# Design review of a minibinder against the ATP synthase epsilon chain

The target is the ATP synthase epsilon chain from Bifidobacteriaceae.

Target sequence: MADSDKSVMKVDIAASDRPIWSGEATYVVVPATNGAMGILPDHEPILSLLTEGKLVVTEPSGNKHSFLVRDGFVSFDSNTVTVAVEHSSQEEYGFPEEADGSPKGKA

Starting binder sequence: SLNLPPGEEPPEELLEIAFRRLRRRAKEEGIENPKERGKILKYLIKFYLGKEYNPEFFENAYEQFKKSEYGRKILELLEEVMKEYEERLRQ

The predicted pose of the binder on its target:
């Protein structure tokens, strides 16, 4: 369906010392400080803090990418999502999920 | 130039300048929740100090922040903070 629902966003995710991921998305969910926030094309401008949680990007193909983040900010304007994430020097994306039910271990 | 090794916090003096200037501007403008703005400014400082690692990301973020009044005000603070810090380093 290439002609009627082509609204897409550009996404750029980085830590202060490296790029993490970039691509196109039809939907992005971010762990904002007051709860998970969904971002769709043509959303009103956003500038918000991130907290610990899962950031999910849905590509136009339907593929999903998940990133475990701890802190940072998200900015959105003109169908461009910019995500700055906090991470440790020993990790690529941020830190493993620490809450019960995390993919790393059992509590 | 001021480069931040991966994973390190910005210098304490730099953060102190940032916090002081943010609080003063927040009082002048009557802004509530200066803590949120302060954290965004802190992350921007980290990206500014590490920009050689992500030059395209910082440039894109900078352009995006310029598109809103809220973002422009944060960028103004970043510029003022970095200018004051660099002046202190020359002394």
């Amino acid at each position: 369906m290439a002609d009627s629902d082509k609204s897409v966003m550009k996404v750029d995710i980085a830590a202060s010392d490296r790029p993490i991921w970039s691509g196109e998305a039809t939907y992005v969910v971010v762990p904002a400080t007051n709860g998970a926030m969904g971002i769709l094309p043509d959303h009103e401008p956003i500038l918000s803090l991130l907290t610990e949680g899962k950031l999910v990007v849905t590509e136009p193909s339907g593929n999903k990418h998940s990133f475990l983040v701890r802190d940072g900010f998200v900015s959105f304007d003109s169908n461009t999502v910019t995500v700055a994430v906090e991470h440790s020097s020993q990790e690529e994306y941020g830190f493993p999920e620490e809450a019960d039910g995390s993919p790393k271990g059992k509590a | 130039s001021l480069n931040l090794p991966p994973g390190e916090e910005p210098p304490e003096e730099l953060l102190e300048i940032a916090f002081r200037r943010l609080r003063r501007r927040a009082k002048e403008e009557g802004i509530e929740n200066p803590k949120e703005r302060g954290k965004i400014l802190k992350y921007l400082i980290k990206f500014y100090l590490g920009k050689e690692y992500n030059p395209e990301f910082f440039e894109n973020a900078y352009e995006q922040f310029k598109k809103s009044e809220y973002g422009r005000k944060i960028l103004e603070l970043l510029e003022e903070v970095m200018k004051e810090y660099e002046e202190r380093l020359r002394q």

Every structure and binding outcome described here comes from prediction, and none has been measured.

1. The K39I swap, in helix 2 of the binder, is expected to reduce affinity sharply. Binder Lys39 rests against target Leu49, whereas the isoleucine mutant cannot be placed reliably on the target. A shorter side chain that branches next to the backbone may suit this helical site poorly. The starting design remains the parent sequence.

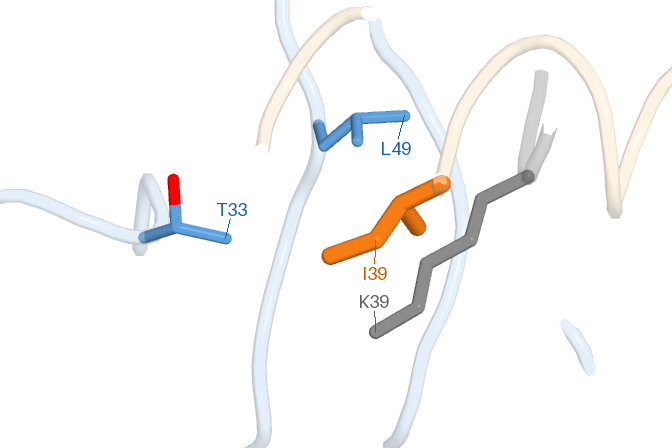
The K39I swap near target Thr33 and Leu49, with the old side chain in gray, the new one in orange and target residues in blue. Each close-up shows one of several predicted models, with close polar atoms joined by dashes; only those that persist from model to model count as bonds in the text.

2. With K46N, also in helix 2, predicted binding is much weaker. Binder Lys46 forms a salt bridge with target Glu86, and the mutant has no dependable binding mode. Asparagine lacks both the charge and the reach for that pairing. Binder Glu9 also lies near target Glu86, so the lysine may help offset repulsion between the two acids.

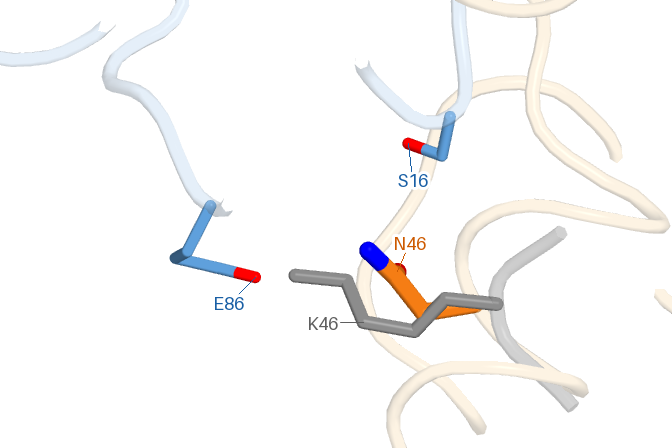
The K46N mutant laid onto the pose of the parent sequence, beside target Ser16 and Glu86.

3. The A61L swap, in helix 3, is expected to enhance affinity greatly. Binder Ala61 only grazes target Thr82, while leucine settles against both Thr82 and Phe73 on the target's strands. The larger nonpolar side chain probably fills space that alanine leaves open, and leucine is well suited to a helix. This mutant becomes the parent sequence.

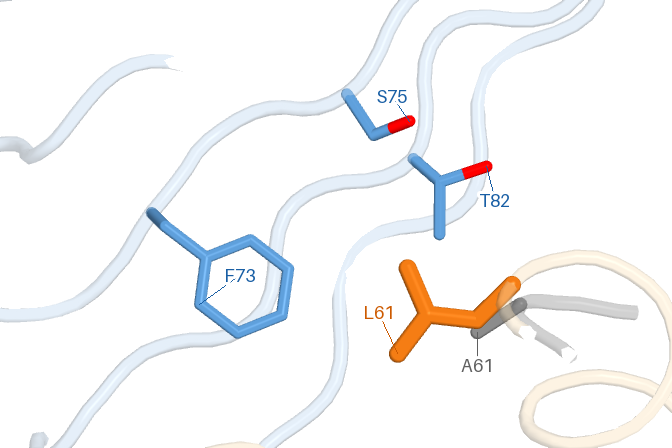
The A61L swap with target Phe73, Ser75 and Thr82.

4. F47W, in helix 2, is strongly disfavored by the calculation. Binder Phe47 lies over target Ala14, Ala15, Ser16 and Ala84. Tryptophan keeps Ser16 and Ala84 and reaches target Phe73, but gives up Ala14 and Ala15, and binder Tyr53 loses its contact with target Asp17. These small target residues seem to form a seat that fits a phenyl ring more closely than the bulkier indole.

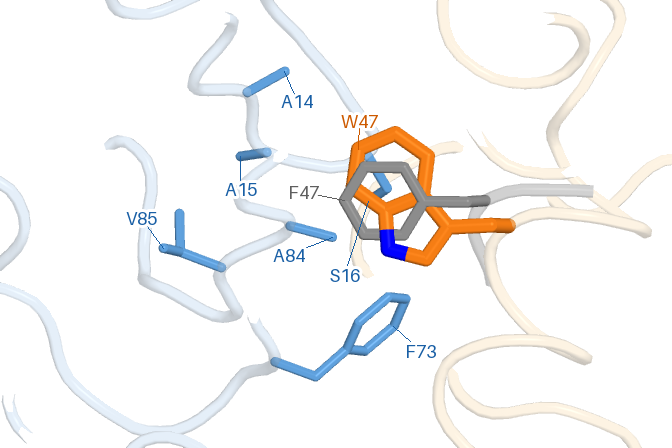
The F47W swap among target Ala14, Ala15, Ser16, Phe73 and Ala84.

5. The F57L mutant, altered in helix 3, is far inferior by the score. Binder Phe57 spans target Asp12, Ala14, Thr82, Val83 and Ala84, and with leucine there the prediction finds no trustworthy arrangement of the two chains. Leucine is still hydrophobic, so nonpolar character alone appears insufficient. The broad, flat ring may be what covers this stretch of sheet.

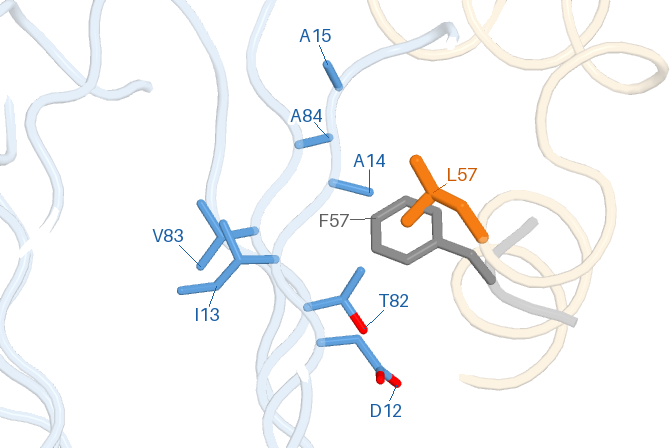
The F57L swap over target Asp12, Ala14, Thr82, Val83 and Ala84.

6. G71V, in helix 4, is expected to hurt badly. Binder Gly71 makes only a glancing contact with target Leu47, and the valine mutant fails to dock convincingly. There may be no room for a branched side chain, or valine may disturb the binder's own helix packing. A light contact evidently need not mark a cavity that can be filled.

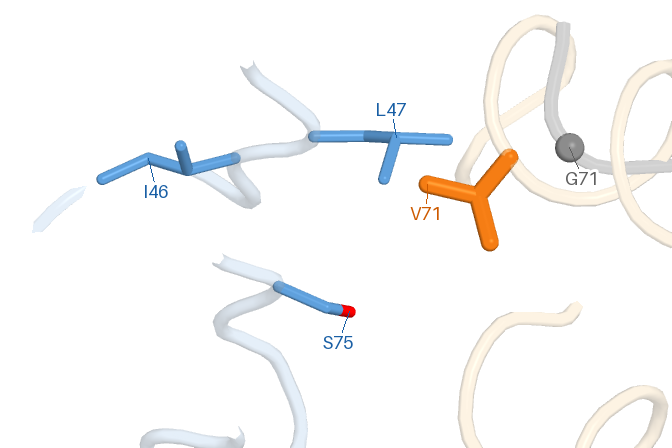
The G71V mutant overlaid on the pose of the parent sequence, with target Ile46, Leu47 and Ser75.

7. Y43F, in helix 2, leaves predicted binding essentially unchanged. Binder Tyr43 touches target Leu49, Asp71, Gly72, Phe73 and Glu86, and phenylalanine retains all of these except Leu49. The hydroxyl and this particular contact with Leu49 therefore seem to contribute little. The swap is not carried forward.

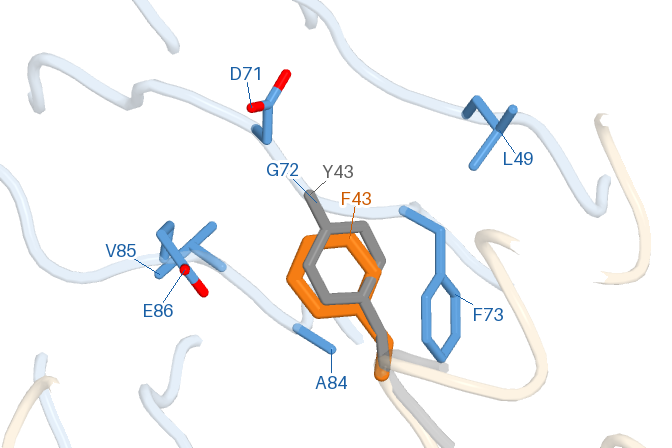
The Y43F swap beside target Leu49, Asp71, Gly72, Phe73 and Glu86.

8. For F47Y, predicted binding is far weaker than for the parent sequence. Binder Phe47 sits on target Ala14, Ala15, Ser16 and Ala84, but the tyrosine mutant yields no reliable complex. The only addition is a hydroxyl at the tip of the ring, which would plausibly be crowded or buried without a partner in this largely nonpolar spot.

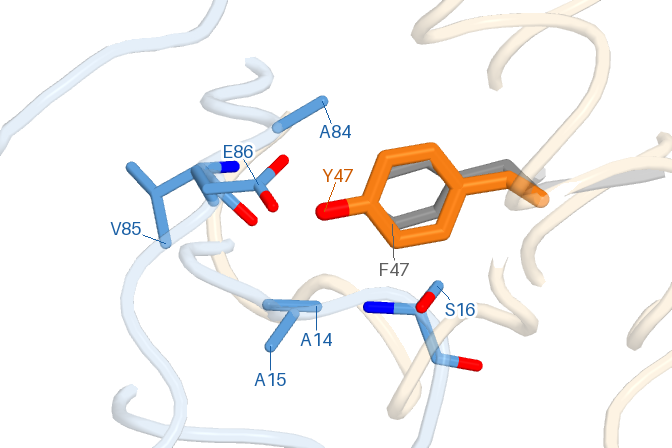
The F47Y mutant laid onto the pose of the parent sequence, near target Ala14, Ala15, Ser16 and Ala84.

9. The E36N swap, in helix 2, is heavily disfavored by the calculation. Binder Glu36 leans on target Leu49, and asparagine does the same, so the contacts do not explain the result. Losing the charge or introducing a poorer helix former could matter within the binder itself.

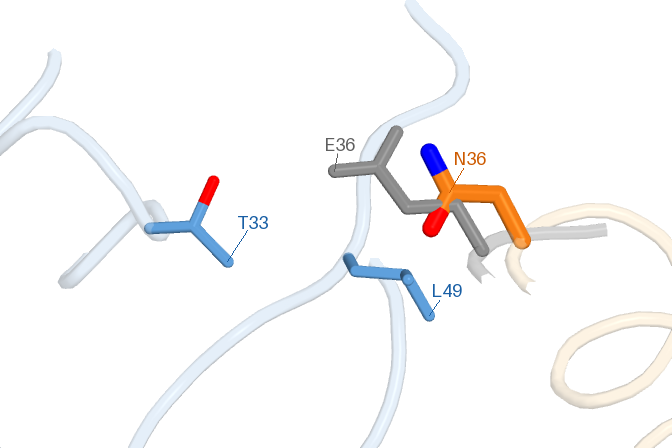
The E36N swap with target Thr33 and Leu49.

10. The Y43I mutant is superior by the score. Isoleucine keeps the contacts of binder Tyr43 with target Gly72 and Phe73 and drops those with Leu49, Asp71 and Glu86, while binder Phe57 moves off target Ala84. A smaller footprint does not by itself account for a gain. One reading is that a compact hydrophobic group fits against Gly72 and Phe73 more comfortably than either aromatic ring. Ile43 joins Leu61 in the parent sequence.

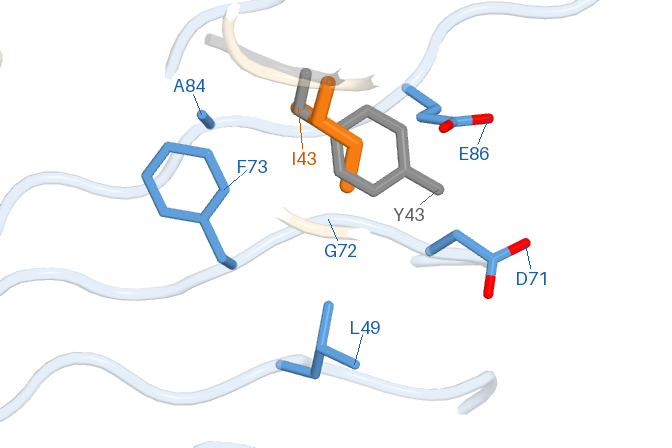
The Y43I swap next to target Leu49, Asp71, Gly72, Phe73 and Glu86.

11. F57Y is expected to reduce affinity. Tyrosine preserves the packing of binder Phe57 against target Asp12, Ala14 and Thr82, and adds a hydrogen bond to the backbone of target Val83. That bond may not repay the cost of stripping water from the hydroxyl, a common problem when a polar group enters a packed interface.

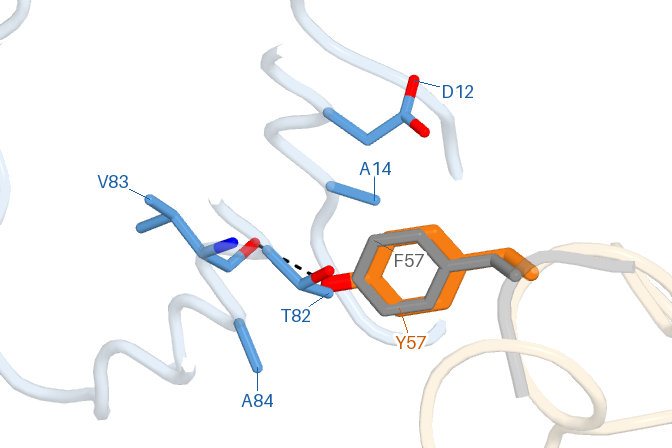
The F57Y swap with target Asp12, Ala14, Thr82 and Val83.

12. With I43Q, predicted binding is very much weaker. Binder Ile43 presses against target Gly72 and Phe73, and the glutamine mutant has no well-defined position on the target. Since tyrosine, phenylalanine and isoleucine are all accommodated, the site appears to need a substantial nonpolar surface, which a flexible amide does not supply.

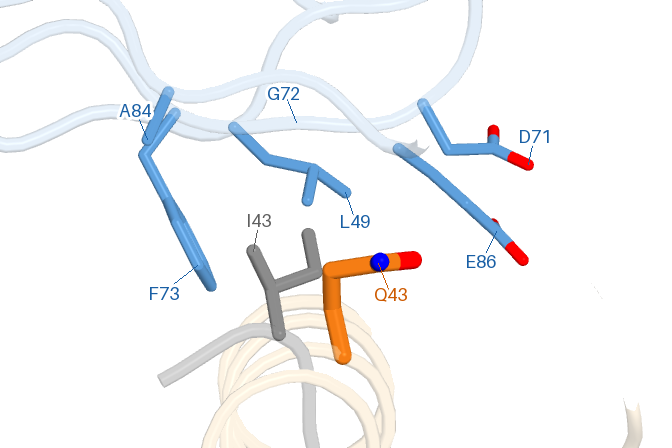
The I43Q swap facing target Gly72, Phe73 and their neighbors.

13. N54S, in the loop between helices 2 and 3, is disfavored by the calculation. In the parent sequence, binder Asn54 only brushes target Ala14, Arg18 and Pro19, and serine stays in faint contact with the last two. So small a difference explains little, though asparagine may help shape the turn into helix 3.

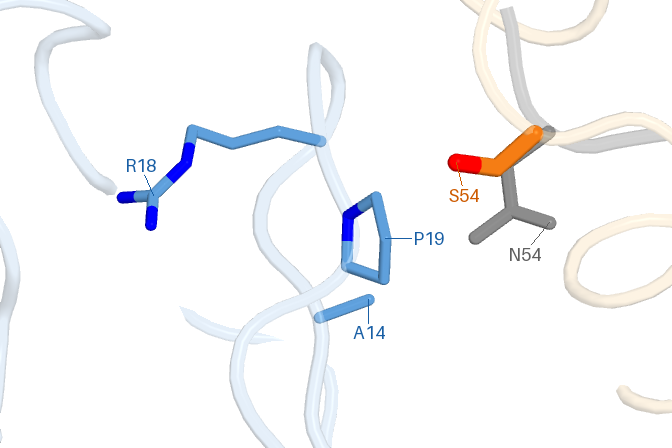
The N54S swap near target Ala14, Arg18 and Pro19.

14. The Q64H swap, in helix 3, is expected to hurt a great deal. Binder Gln64 hydrogen-bonds to target Ser75, Thr82 and the backbone of Thr80, and histidine keeps only the bond to Ser75. Elsewhere, binder Phe57 regains target Ala84 and binder Lys67 forms a salt bridge with target Asp77, while binder Ile40 loses target Leu47. The rigid ring probably cannot reproduce the way glutamine's amide presents a donor and an acceptor to the strands.

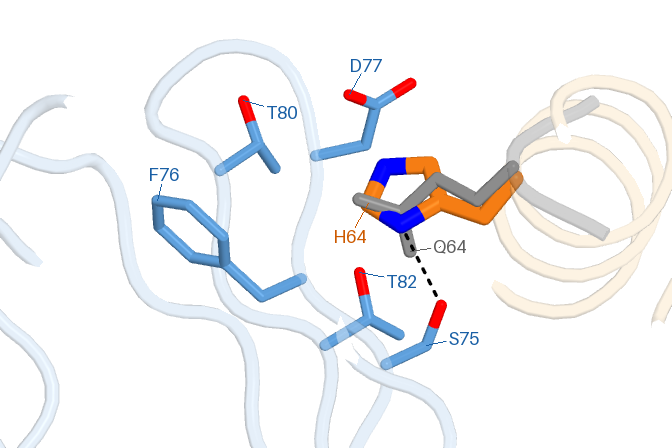
The Q64H swap among target Ser75, Asp77, Thr80 and Thr82.

15. The K39Y mutant is about level with the parent sequence by the score. Tyrosine lies against target Leu49 just as binder Lys39 does, so a positive charge seems unnecessary here. Set beside K39I, tried in an earlier parent sequence, this suggests that reach or the absence of branching near the backbone matters more. Lys39 is retained.

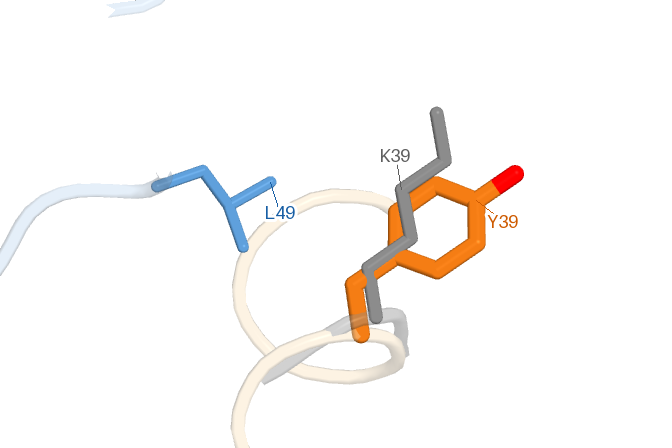
The K39Y swap beside target Leu49.

16. Predicted binding is weaker with Q64N. Asparagine holds the hydrogen bond to target Thr82 but loses those that binder Gln64 makes to target Ser75 and the Thr80 backbone. The contacts of binder Ile40, Phe57 and Lys67 change as they do in Q64H. The amide is the same but sits on a shorter stem, so length is the likely reason that glutamine serves better.

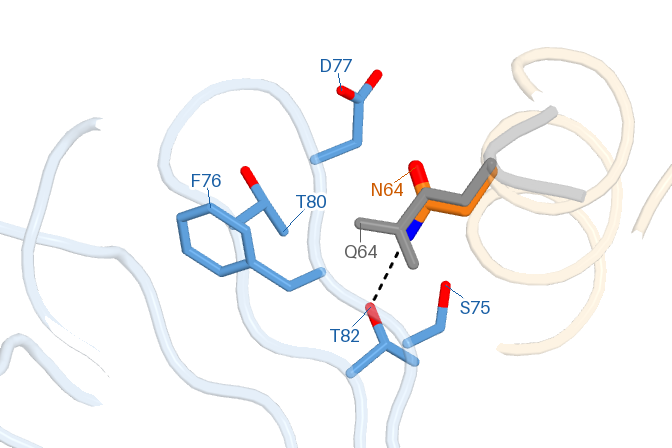
The Q64N swap with target Ser75, Asp77, Thr80 and Thr82.

17. F65M, in helix 3, is favored by the calculation. Methionine meets target Leu47 and Phe73, the same partners as binder Phe65. Meanwhile binder Phe57 recovers its contact with target Ala84, and binder Ile40 leaves target Leu47. Those two shifts also occur in both Gln64 mutants, so they are unlikely to explain the gain alone. A flexible nonpolar chain may simply mold to this patch better than a rigid ring. Met65 is carried into the parent sequence.

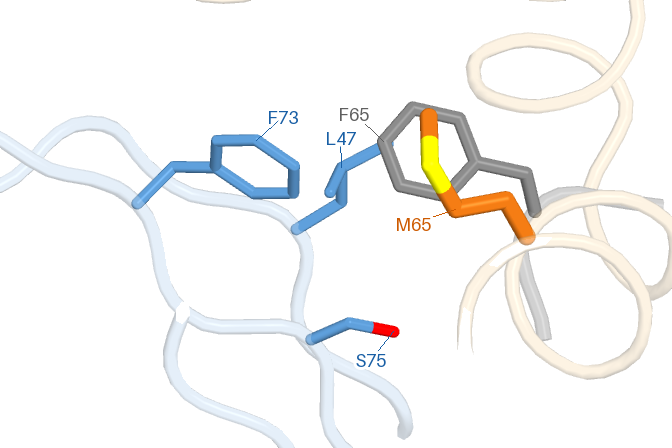
The F65M swap next to target Leu47, Phe73 and Ser75.

18. F47Y, now tried alongside Ile43 and Met65, is expected to reduce affinity steeply. Binder Phe47 contacts target Ala14, Ala15, Ser16, Ala84 and Val85. In the mutant, the binder shifts on the target, Tyr47 finds no consistent partner, and binder Phe57 loses target Ala84. The same outcome in two backgrounds supports the inference that this site does not accept the hydroxyl.

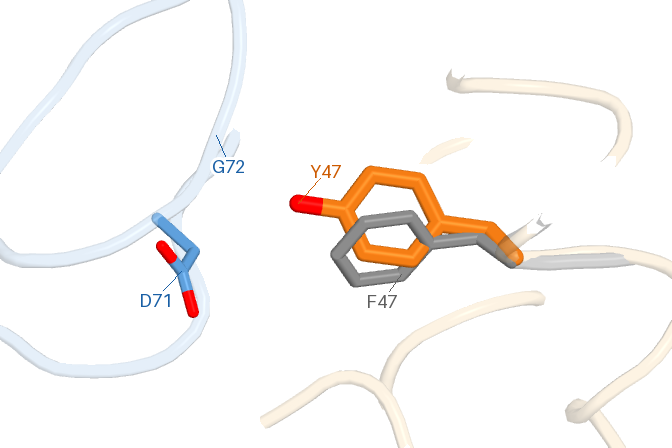
The F47Y swap with the parent binder laid onto the mutant's pose, showing target Asp71 and Gly72.

19. The F57V mutant is inferior by the score. Binder Phe57 covers target Asp12, Ala14, Thr82 and Ala84, whereas valine reaches only Ala14, and binder Gln64 loses its hydrogen bond to target Thr82. Valine is probably too small to stand in for the ring. Size cannot be the whole story, however, since the larger leucine carries a heavier penalty in an earlier parent sequence.

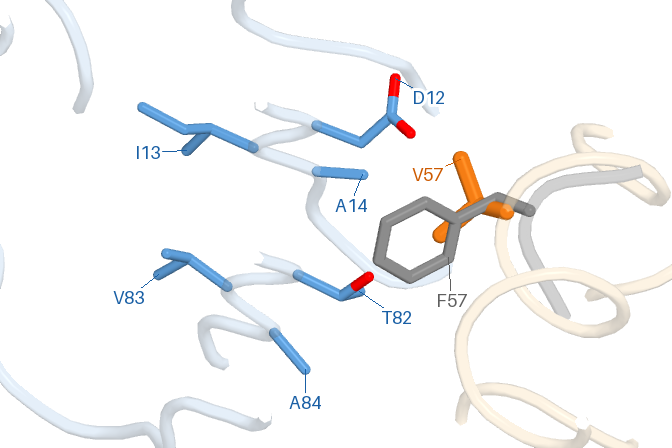
The F57V swap over target Asp12, Ala14, Thr82 and Ala84.

The best design of the series carries A61L, Y43I and F65M. Its predicted binding is much stronger than that of the starting design, and its interface is modelled with confidence.

Final binder sequence: SLNLPPGEEPPEELLEIAFRRLRRRAKEEGIENPKERGKILKILIKFYLGKEYNPEFFENLYEQMKKSEYGRKILELLEEVMKEYEERLRQ

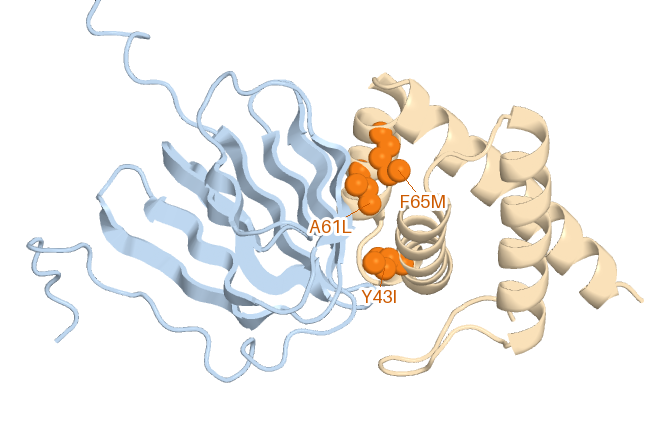
The whole final complex, with the target in pale blue, the binder in pale orange and the side chains introduced by Y43I, A61L and F65M as orange spheres.

The predictions favor a binder that lays nonpolar side chains from helices 2 and 3 across the target's strands. Around target Phe73, they prefer nonaromatic hydrophobic residues: leucine at binder position 61, which gives the largest gain, isoleucine at 43 and methionine at 65. Over target Ala14 and Ala84, they prefer phenylalanine at both 47 and 57 to every replacement tried.

Among the polar contacts, the calculation favors glutamine at binder position 64, long enough to bond with target Ser75, Thr82 and the nearby backbone. It also favors lysine at 46 beside target Glu86, a pairing modelled as a salt bridge in the starting design and as packing in the final one. Next to target Leu49, binder position 39 accepts lysine or tyrosine, and position 36 does much better with glutamate than with asparagine.

The swaps to avoid, on these predictions, are those that enlarge the ring at binder position 47, add a hydroxyl at 47 or 57, remove the ring at 57, put glutamine at 43, or trade Lys46 or Gln64 for shorter polar residues. Isoleucine at 39, serine at 54 and valine at 71 are also disfavored. Fit appears to count for more than extra contacts, since a new hydrogen bond at 57 accompanies weaker predicted binding and a smaller side chain at 43 is expected to help.